# A minibinder across the strands and loops of AlkB

The surface covered by the binder combined an exposed hydrophobic patch, a tryptophan-bearing loop with backbone available for hydrogen bonding, and a rim rich in arginine. It belonged to the alpha-ketoglutarate-dependent dioxygenase AlkB from Larsenimonas. All structures and effects on binding described here were inferred by computation, and none was observed experimentally.

Target sequence: MTSHRVLEDWPLWYLPDALDGTRAWQVFEELLALPLWEQPDITLFGKRHPIPRQQIWMGDPDAAYRYSNQQFIPVAWHPTVASLRDGMIQLARQLLPDAPAFNSVLLNHYENGQHRMGWHSDNEPELGSKPVIASLSLGATRDFRLRRADPACRTLTPSFNIPLEHGSVLLMGPGVQTDWQHSLPPRQRHQSPRINLTFRHVFR

Starting 77-residue minibinder: MEKFKEAIKEVAKRFGLEVEEDPEEESVVEVLASGRSLAFIQIKDGKAEAYYERKDYENLEEINKAFEEAFEEVEKQ

Predicted complex (target, then binder):
């Protein structure tokens, strides 16, 4: 297993060859064909505003959590995704022996470079105070931006970019979601789709 | 292009939002609330369209209405 420590002071690793490229394409095609993809929208004054990506939320039955005043129950594990989950737990524990077992995954499908995700951290309360996130990328390579969450820190610790390659894993260990934000900016000349699987542990 | 960006900044200022531009994607503007993304605004073919990241932000309907009104005004010019 080849891993690159991305930041000296944070437990952040990039693993460019985490999944064999041929298997990664087989998984990509299998997941793309799932009938479970949803593109949520927001209705404002009778107009619909879809988010710029499609999603599937999978997980254990007890990994349910709440959005505002609604409870979300994840879709049952697809066998291929469950196999990936088990591999990601082993991978994470090689670098972070105390990493929790992942019980939830968010799949995001970016049809092309017009689909994106803006600046945020994965810091929902049900993820705990120091979440460990394993992010598997399939399909098109996309730029992934990281910046310090506190703007006052950005002069001394500049933002940077990681091109997230097909079959790669980005492992974000404790403290990363507190101290950093990330985004998947639009790259409008890109035509090829990407699927991301973000494995995490949802606490009850 | 520039008139749409000026309109985006004026609406954002009214609602206490931040605006960020990407030098690699001049036709897309990100709008943020307290450093977290709220929307991307795509400027294309003399029109602007908002794509929202969050459903639960306070006053989102008023914010969207303000953007739509401002974009329509720029389109008339």
């Amino acid at each position: 297993m080849t891993s690159h420590r991305v930041l000296e002071d944070w437990p952040l690793w990039y693993l460019p060859d985490a999944l064999d490229g041929t298997r990664a394409w087989q998984v990509f095609e299998e997941l793309l064909a799932l009938p479970l993809w949803e593109q949520p929208d927001i209705t404002l004054f009778g107009k619909r505003h879809p988010i710029p990506r499609q999603q599937i939320w999978m997980g254990d039955p007890d990994a349910a959590y709440r959005y505002s005043n609604q409870q979300f129950i994840p879709v049952a594990w697809h066998p291929t995704v469950a196999s990936l989950r088990d591999g990601m737990i082993q991978l994470a524990r090689q670098l972070l022996p105390d990493a929790p077992a992942f019980n939830s995954v968010l799949l995001n499908h970016y049809e092309n470079g017009q689909h994106r995700m803006g600046w945020h951290s994965d810091n929902e309360p049900e993820l705990g105070s120091k979440p460990v996130i394993a992010s598997l990328s399939l399909g098109a390579t996309r730029d992934f931006r990281l910046r310090r969450a506190d703007p006052a820190c950005r002069t001394l610790t500049p933002s940077f970019n990681i091109p997230l390659e097909h079959g790669s894993v980005l492992l974000m260990g404790p403290g990363v979601q507190t101290d950093w934000q990330h985004s998947l900016p639009p790259r409008q000349r890109h035509q090829s789709p990407r699927i991301n699987l973000t494995f995490r542990h949802v606490f009850r | 292009m520039e008139k749409f960006k000026e309109a985006i900044k004026e609406v954002a200022k009214r609602f206490g939002l931040e605006v960020e531009e990407d030098p690699e994607e001049e036709s897309v503007v990100e709008v943020l609330a307290s450093g977290r993304s709220l929307a991307f605004i795509q400027i294309k073919d003399g029109k602007a369209e908002a794509y929202y990241e969050r459903k639960d932000y306070e006053n989102l309907e008023e914010i969207n209405k303000a953007f739509e009104e401002a974009f329509e005004e720029v389109e008339k010019q």

Each mutant was compared with the parent sequence, meaning the best design at that point. Substitutions always refer to the binder, while residues given three-letter names belong to the target unless marked otherwise.

## The arginine rim and the patch around Leu44

The first mutant changed glutamate 24 to leucine, arginine 36 to methionine and glutamate 61 to phenylalanine. Glutamate 24 had paired with Arg187 near the like-charged Asp143, arginine 36 had grazed Trp119, His120 and Gln181, and glutamate 61 had rested against Leu44 and Phe45. Computed binding went down. The leucine still met Arg187, the methionine remained marginal, and the phenylalanine reached only Phe45. Losing the salt bridge may have outweighed any relief of repulsion.

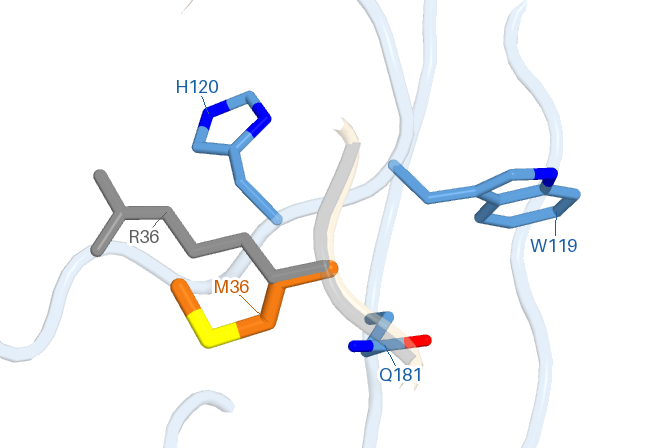
Arginine 36 to methionine beside Trp119, His120 and Gln181, with the old side chain gray, the new one orange and target residues blue. Only one of the repeated predictions is pictured each time, with dashes for its possible hydrogen bonds; the text goes by what most predictions agree on, which may be fewer bonds.

Lysine 55 to methionine was combined with glutamate 62 to phenylalanine and glutamate 68 to alanine. The lysine had touched Ile42 and bonded to the Asp41 backbone, glutamate 62 had brushed Phe45, and glutamate 68 had paired with Lys47. The modelled interaction was essentially unchanged. Methionine spread over Pro40, Asp41, Ile42, Pro50 and Ile51, while the other two positions made no lasting contact. Added packing perhaps offset the lost polar bonds.

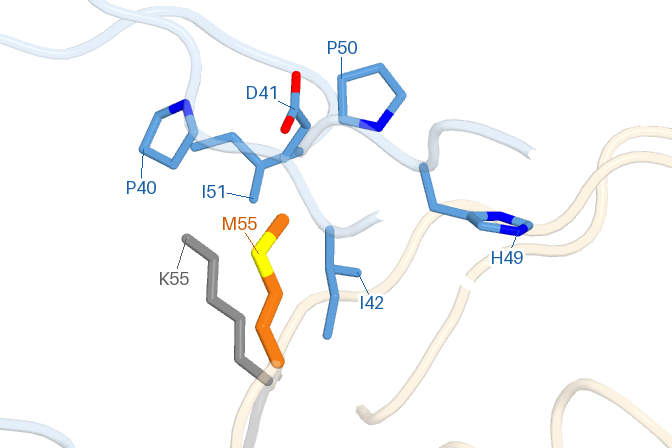
Lysine 55 to methionine among Pro40, Asp41, Ile42, Pro50 and Ile51.

Another mutant carried glutamate 30 to aspartate, tyrosine 52 to arginine and leucine 60 to asparagine. The glutamate had bonded to the Trp119 backbone, and both other residues had covered Leu44, the tyrosine also meeting His49. The calculation strongly disfavored this combination and gave no reliable placement of the binder. Putting polar groups against a hydrophobic patch was a plausible cause, though no contacts could confirm it.

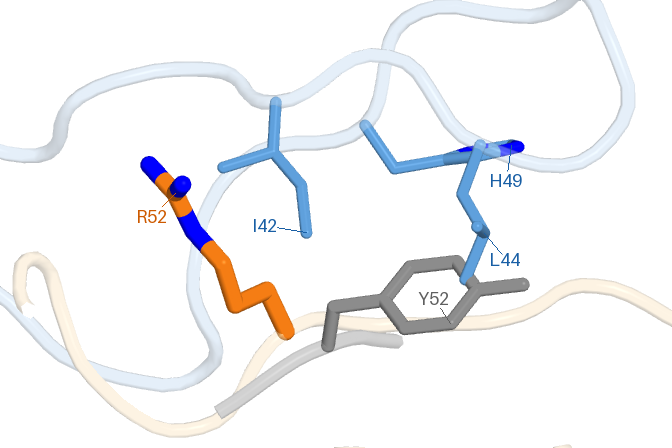
Tyrosine 52 to arginine near Ile42, Leu44 and His49.

## The Trp119 and Pro186 loops

Glutamate 20 to aspartate, serine 27 to glycine and glutamate 30 to aspartate shortened residues that had bonded to Arg147, Gln188 and the Trp119 backbone, respectively. The result was a poorer predicted binder. Aspartate 20 bonded to Trp119, aspartate 30 paired with Arg116, and the glycine made no steady contact. Arg147 lost its salt bridge and its bond to binder Gly35, which the new pairings apparently did not repay.

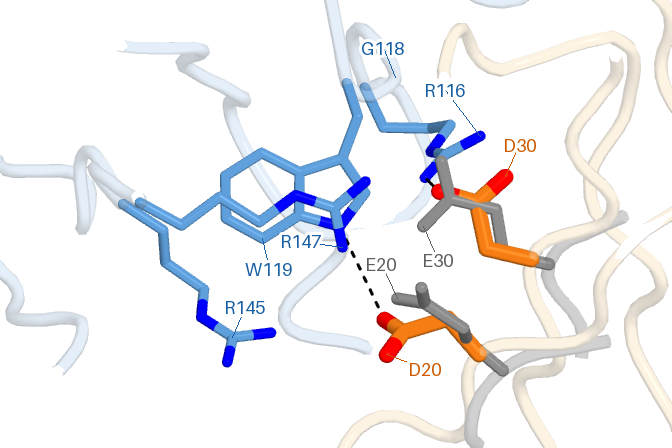
Glutamates 20 and 30 to aspartate, with Arg116, Trp119 and Arg147.

Next came valine 28 to tyrosine, arginine 54 to glutamate and leucine 60 to phenylalanine. The valine had lain against Pro186, the arginine had skimmed Ile42, and the leucine had covered Leu44. Computed binding held about level. Tyrosine added Gln188, phenylalanine kept Leu44, and glutamate stayed clear of the target. The rings seemed to be accommodated, with gains perhaps balanced by contacts lost at Met117, His49 and Lys47.

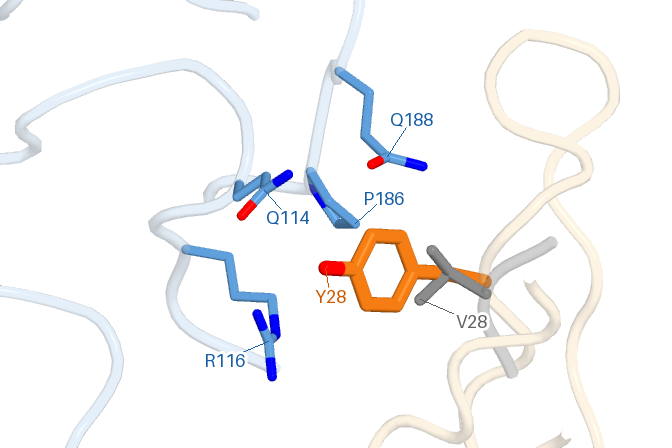
Valine 28 to tyrosine beside Pro186 and Gln188.

Serine 37 to glycine accompanied lysine 55 to asparagine and glutamate 68 to glycine. The serine had fitted against Gly118 and Trp119, bonding backbone to backbone with the latter, while the lysine had met Asp41 and Ile42, and the glutamate Lys47. The modelled interaction became weaker. Glycine 37 kept the bond without the packing, asparagine bonded to the Thr43 backbone, and the Lys47 salt bridge disappeared. The flexible glycines may also have loosened the binder's third strand and second helix.

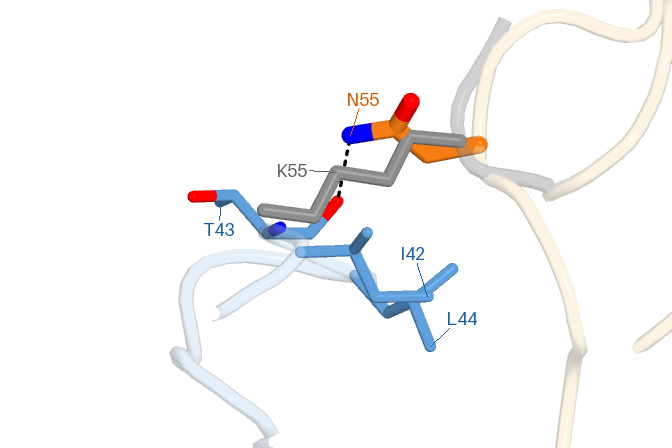
Lysine 55 to asparagine near Ile42, Thr43 and Leu44, with the old binder laid onto the new pose.

Within that third strand, serine 37 to proline was paired with phenylalanine 40 to tryptophan. The serine had adjoined Gly118 and Trp119, and the phenylalanine had nestled among Arg116, Met117, Gly118 and Pro186. Computed binding fell sharply. Proline, which has no amide hydrogen, kept the packing but lost the backbone bond, and tryptophan touched only Arg116. Either substitution could have spoiled the strand's fit.

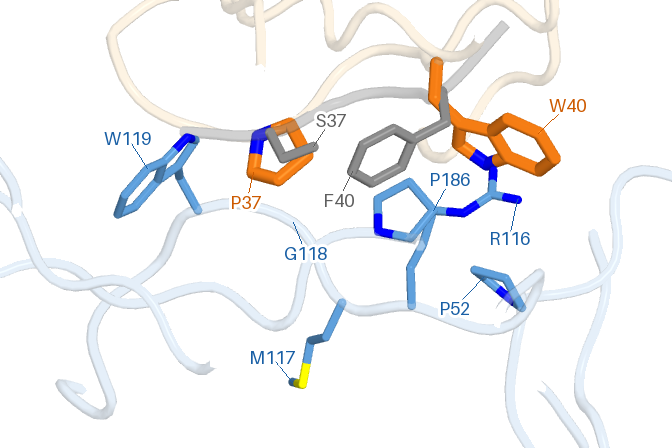
Phenylalanine 40 to tryptophan and serine 37 to proline, with Arg116, Gly118, Trp119 and Pro186.

## Phe45 and the surroundings of Arg116

Glutamine 42 to glutamate, glutamate 61 to aspartate and asparagine 64 to histidine were tested together. The glutamine had bonded to Gln188, and both helix residues had touched Leu44, with glutamate 61 also on Phe45. This mutant was favored by the calculation and became the parent sequence. Glutamate 42 formed a salt bridge with Arg116, aspartate retained Phe45, and histidine spanned Leu44 and Phe45. Charge pairing, broader packing or both probably outweighed the hydrogen bonds lost at Gln188.

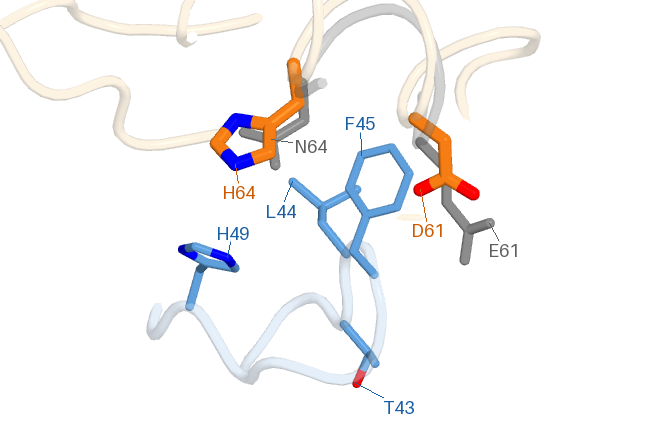
Glutamate 61 to aspartate and asparagine 64 to histidine beside Leu44 and Phe45.

The new parent sequence received glutamate 25 to aspartate, valine 28 to isoleucine and glutamate 53 to arginine. The first two residues had lain along the loop from Pro186 to Gln188, while glutamate 53 had bonded to the target's Arg53 and Gly118. This was a much poorer predicted binder, with no dependable bound arrangement. Charge reversal opposite an arginine was one likely contributor.

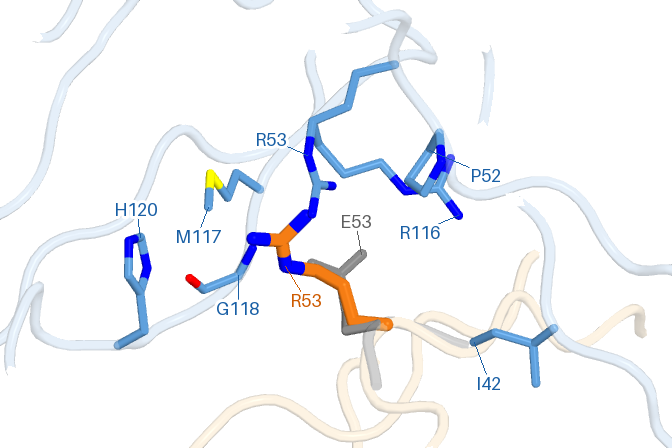
Glutamate 53 to arginine near target Arg53, Arg116 and Gly118, with the mutant laid onto the earlier design's pose.

Serine 37 to threonine, tyrosine 51 to lysine and leucine 60 to aspartate followed. The serine had held Gly118 and Trp119, the tyrosine had scarcely reached Arg116, and the leucine had covered Leu44. The modelled interaction weakened greatly. Threonine preserved the backbone bond but no longer packed against Trp119, lysine stayed peripheral, and binder Glu25 lost its hold on Arg187 and Gln188. Aspartate placed a charge against Leu44, where shedding water was probably costly.

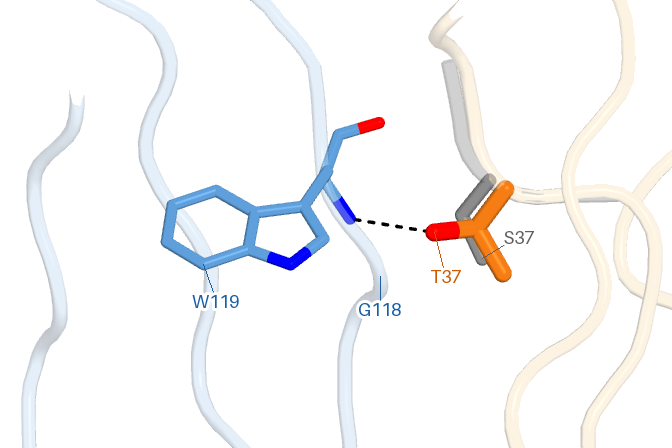
Serine 37 to threonine beside Gly118 and Trp119.

Glutamate 24 to tryptophan, leucine 32 to phenylalanine and glutamate 42 to lysine replaced partners of Arg187, Trp119 and Arg116, respectively. Computed binding dropped steeply, and the binder could not be placed with confidence. Removing acids from this basic surface, and adding a positive charge near Arg116, offered a reasonable but unconfirmed explanation.

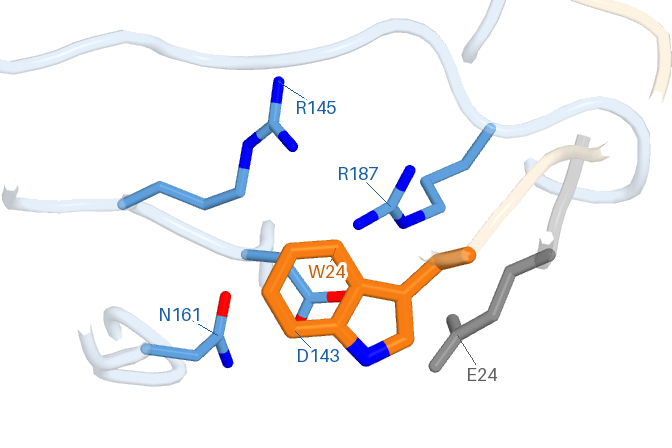
Glutamate 24 to tryptophan near Asp143, Arg145, Asn161 and Arg187.

## The Arg147 edge and neighboring loops

Glycine 35 to threonine was joined by glutamate 53 to glutamine and lysine 55 to arginine. The glycine backbone had bonded to Arg147 and Gln181, the glutamate had engaged target Arg53 and Gly118, and the lysine had touched Ile42. The calculation disfavored the mutant. Threonine added contacts with Pro151 and Gln181, and arginine retained Ile42. Neutral glutamine kept the Gly118 bond but gave up the salt bridge, possibly the more important change.

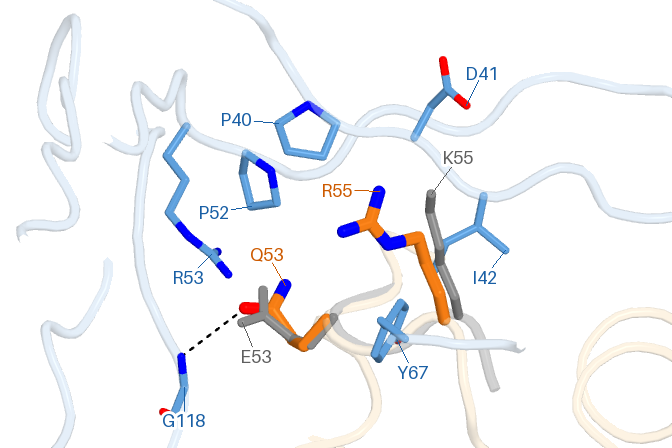
Glutamate 53 to glutamine and lysine 55 to arginine, with target Ile42, Arg53 and Gly118.

Glutamate 20 to tryptophan was made alongside aspartate 61 to leucine. The glutamate had bonded to Trp119 and Arg147, and the aspartate had rested on Phe45. The modelled interaction grew stronger, and both substitutions passed into the parent sequence. Tryptophan lay against Trp119 and Arg145, while binder Glu18 took up salt bridges with Arg147 and Arg154. Leucine gave Phe45 a nonpolar partner. The pair appeared to improve packing while preserving charge pairing, although neither substitution was tested alone.

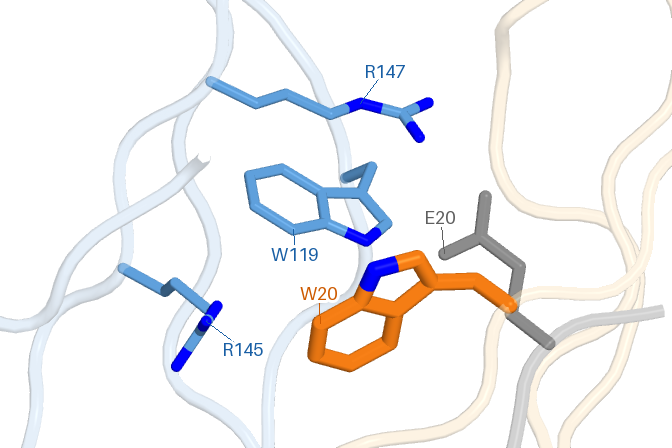
Glutamate 20 to tryptophan beside Trp119, Arg145 and Arg147.

Glutamate 25 to proline came with alanine 50 to leucine. The glutamate had touched Gln188 and bonded to its backbone, whereas the alanine had only brushed His49. A far poorer predicted binder resulted. Proline met Pro186 instead, the leucine backbone bonded to Lys47, and binder Val28 also lost Gln188. A stiffened loop or extra bulk in the fourth strand may have shifted the fit.

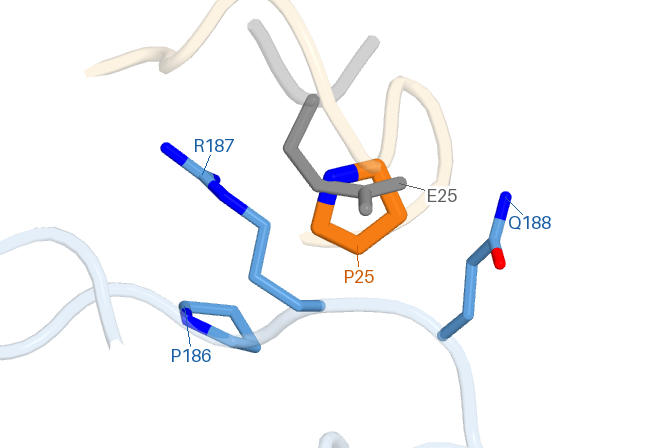
Glutamate 25 to proline beside Pro186, Arg187 and Gln188.

Tryptophan 20 to glutamate and leucine 61 to glutamate restored starting residues, together with a new substitution, phenylalanine 40 to isoleucine. The tryptophan had contacted Trp119 and Arg145, the leucine Phe45, and the phenylalanine Arg116, Gly118 and Pro186. Computed binding went down substantially. Glutamate 20 regained its earlier bonds as binder Glu18 lost its salt bridges, glutamate 61 stayed on Phe45, and isoleucine reached only Arg116. Reduced nonpolar packing across these sites was the likely cost.

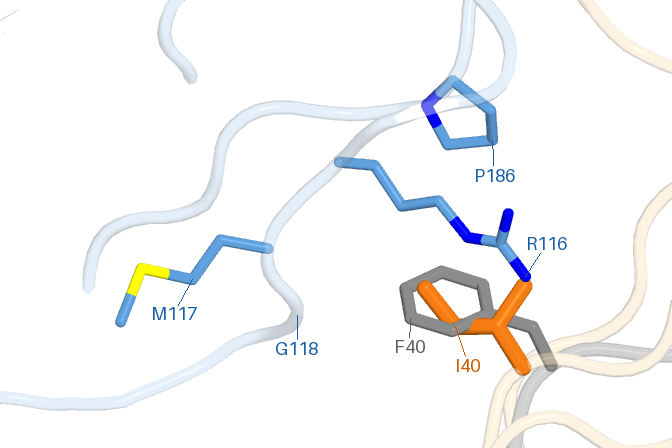
Phenylalanine 40 to isoleucine among Arg116, Met117, Gly118 and Pro186.

## The interface as a whole

The best design carried glutamate 20 to tryptophan, glutamine 42 to glutamate, glutamate 61 to leucine (by way of aspartate) and asparagine 64 to histidine. It was a far better predicted binder than the starting design, with a confidently modelled interface.

Final sequence: MEKFKEAIKEVAKRFGLEVWEDPEEESVVEVLASGRSLAFIEIKDGKAEAYYERKDYENLLEIHKAFEEAFEEVEKQ

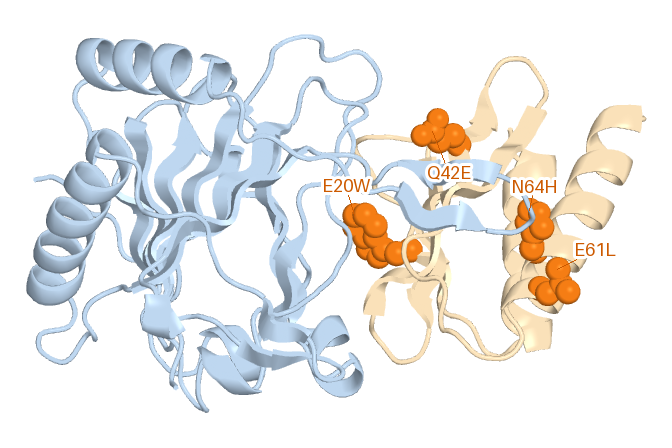
The final complex, with the target pale blue, the binder pale orange and side chains that differ from the start as orange spheres.

Because substitutions came in groups, preferences at single positions remained inferences. The predictions favored nonpolar or ring-bearing cover for Leu44 and Phe45, supplied by binder Tyr52, Leu60, Leu61 and His64. Around the Trp119 loop they favored tryptophan at binder position 20, phenylalanine at 40, and a small residue such as serine at 37 that could both pack and bond through its backbone. The arginine rim was best matched by acids at binder positions 18, 22, 24 and 42, while glutamates 25 and 30 reached the backbones of Gln188 and Trp119.

The changes to avoid were those found in disfavored mutants: polar or charged replacements at binder positions 52 and 60, glycine, proline or threonine at 37, a larger or smaller side chain at 40, shortened acids at 25 and 30, and loss of negative charge at 24, 42 or 53.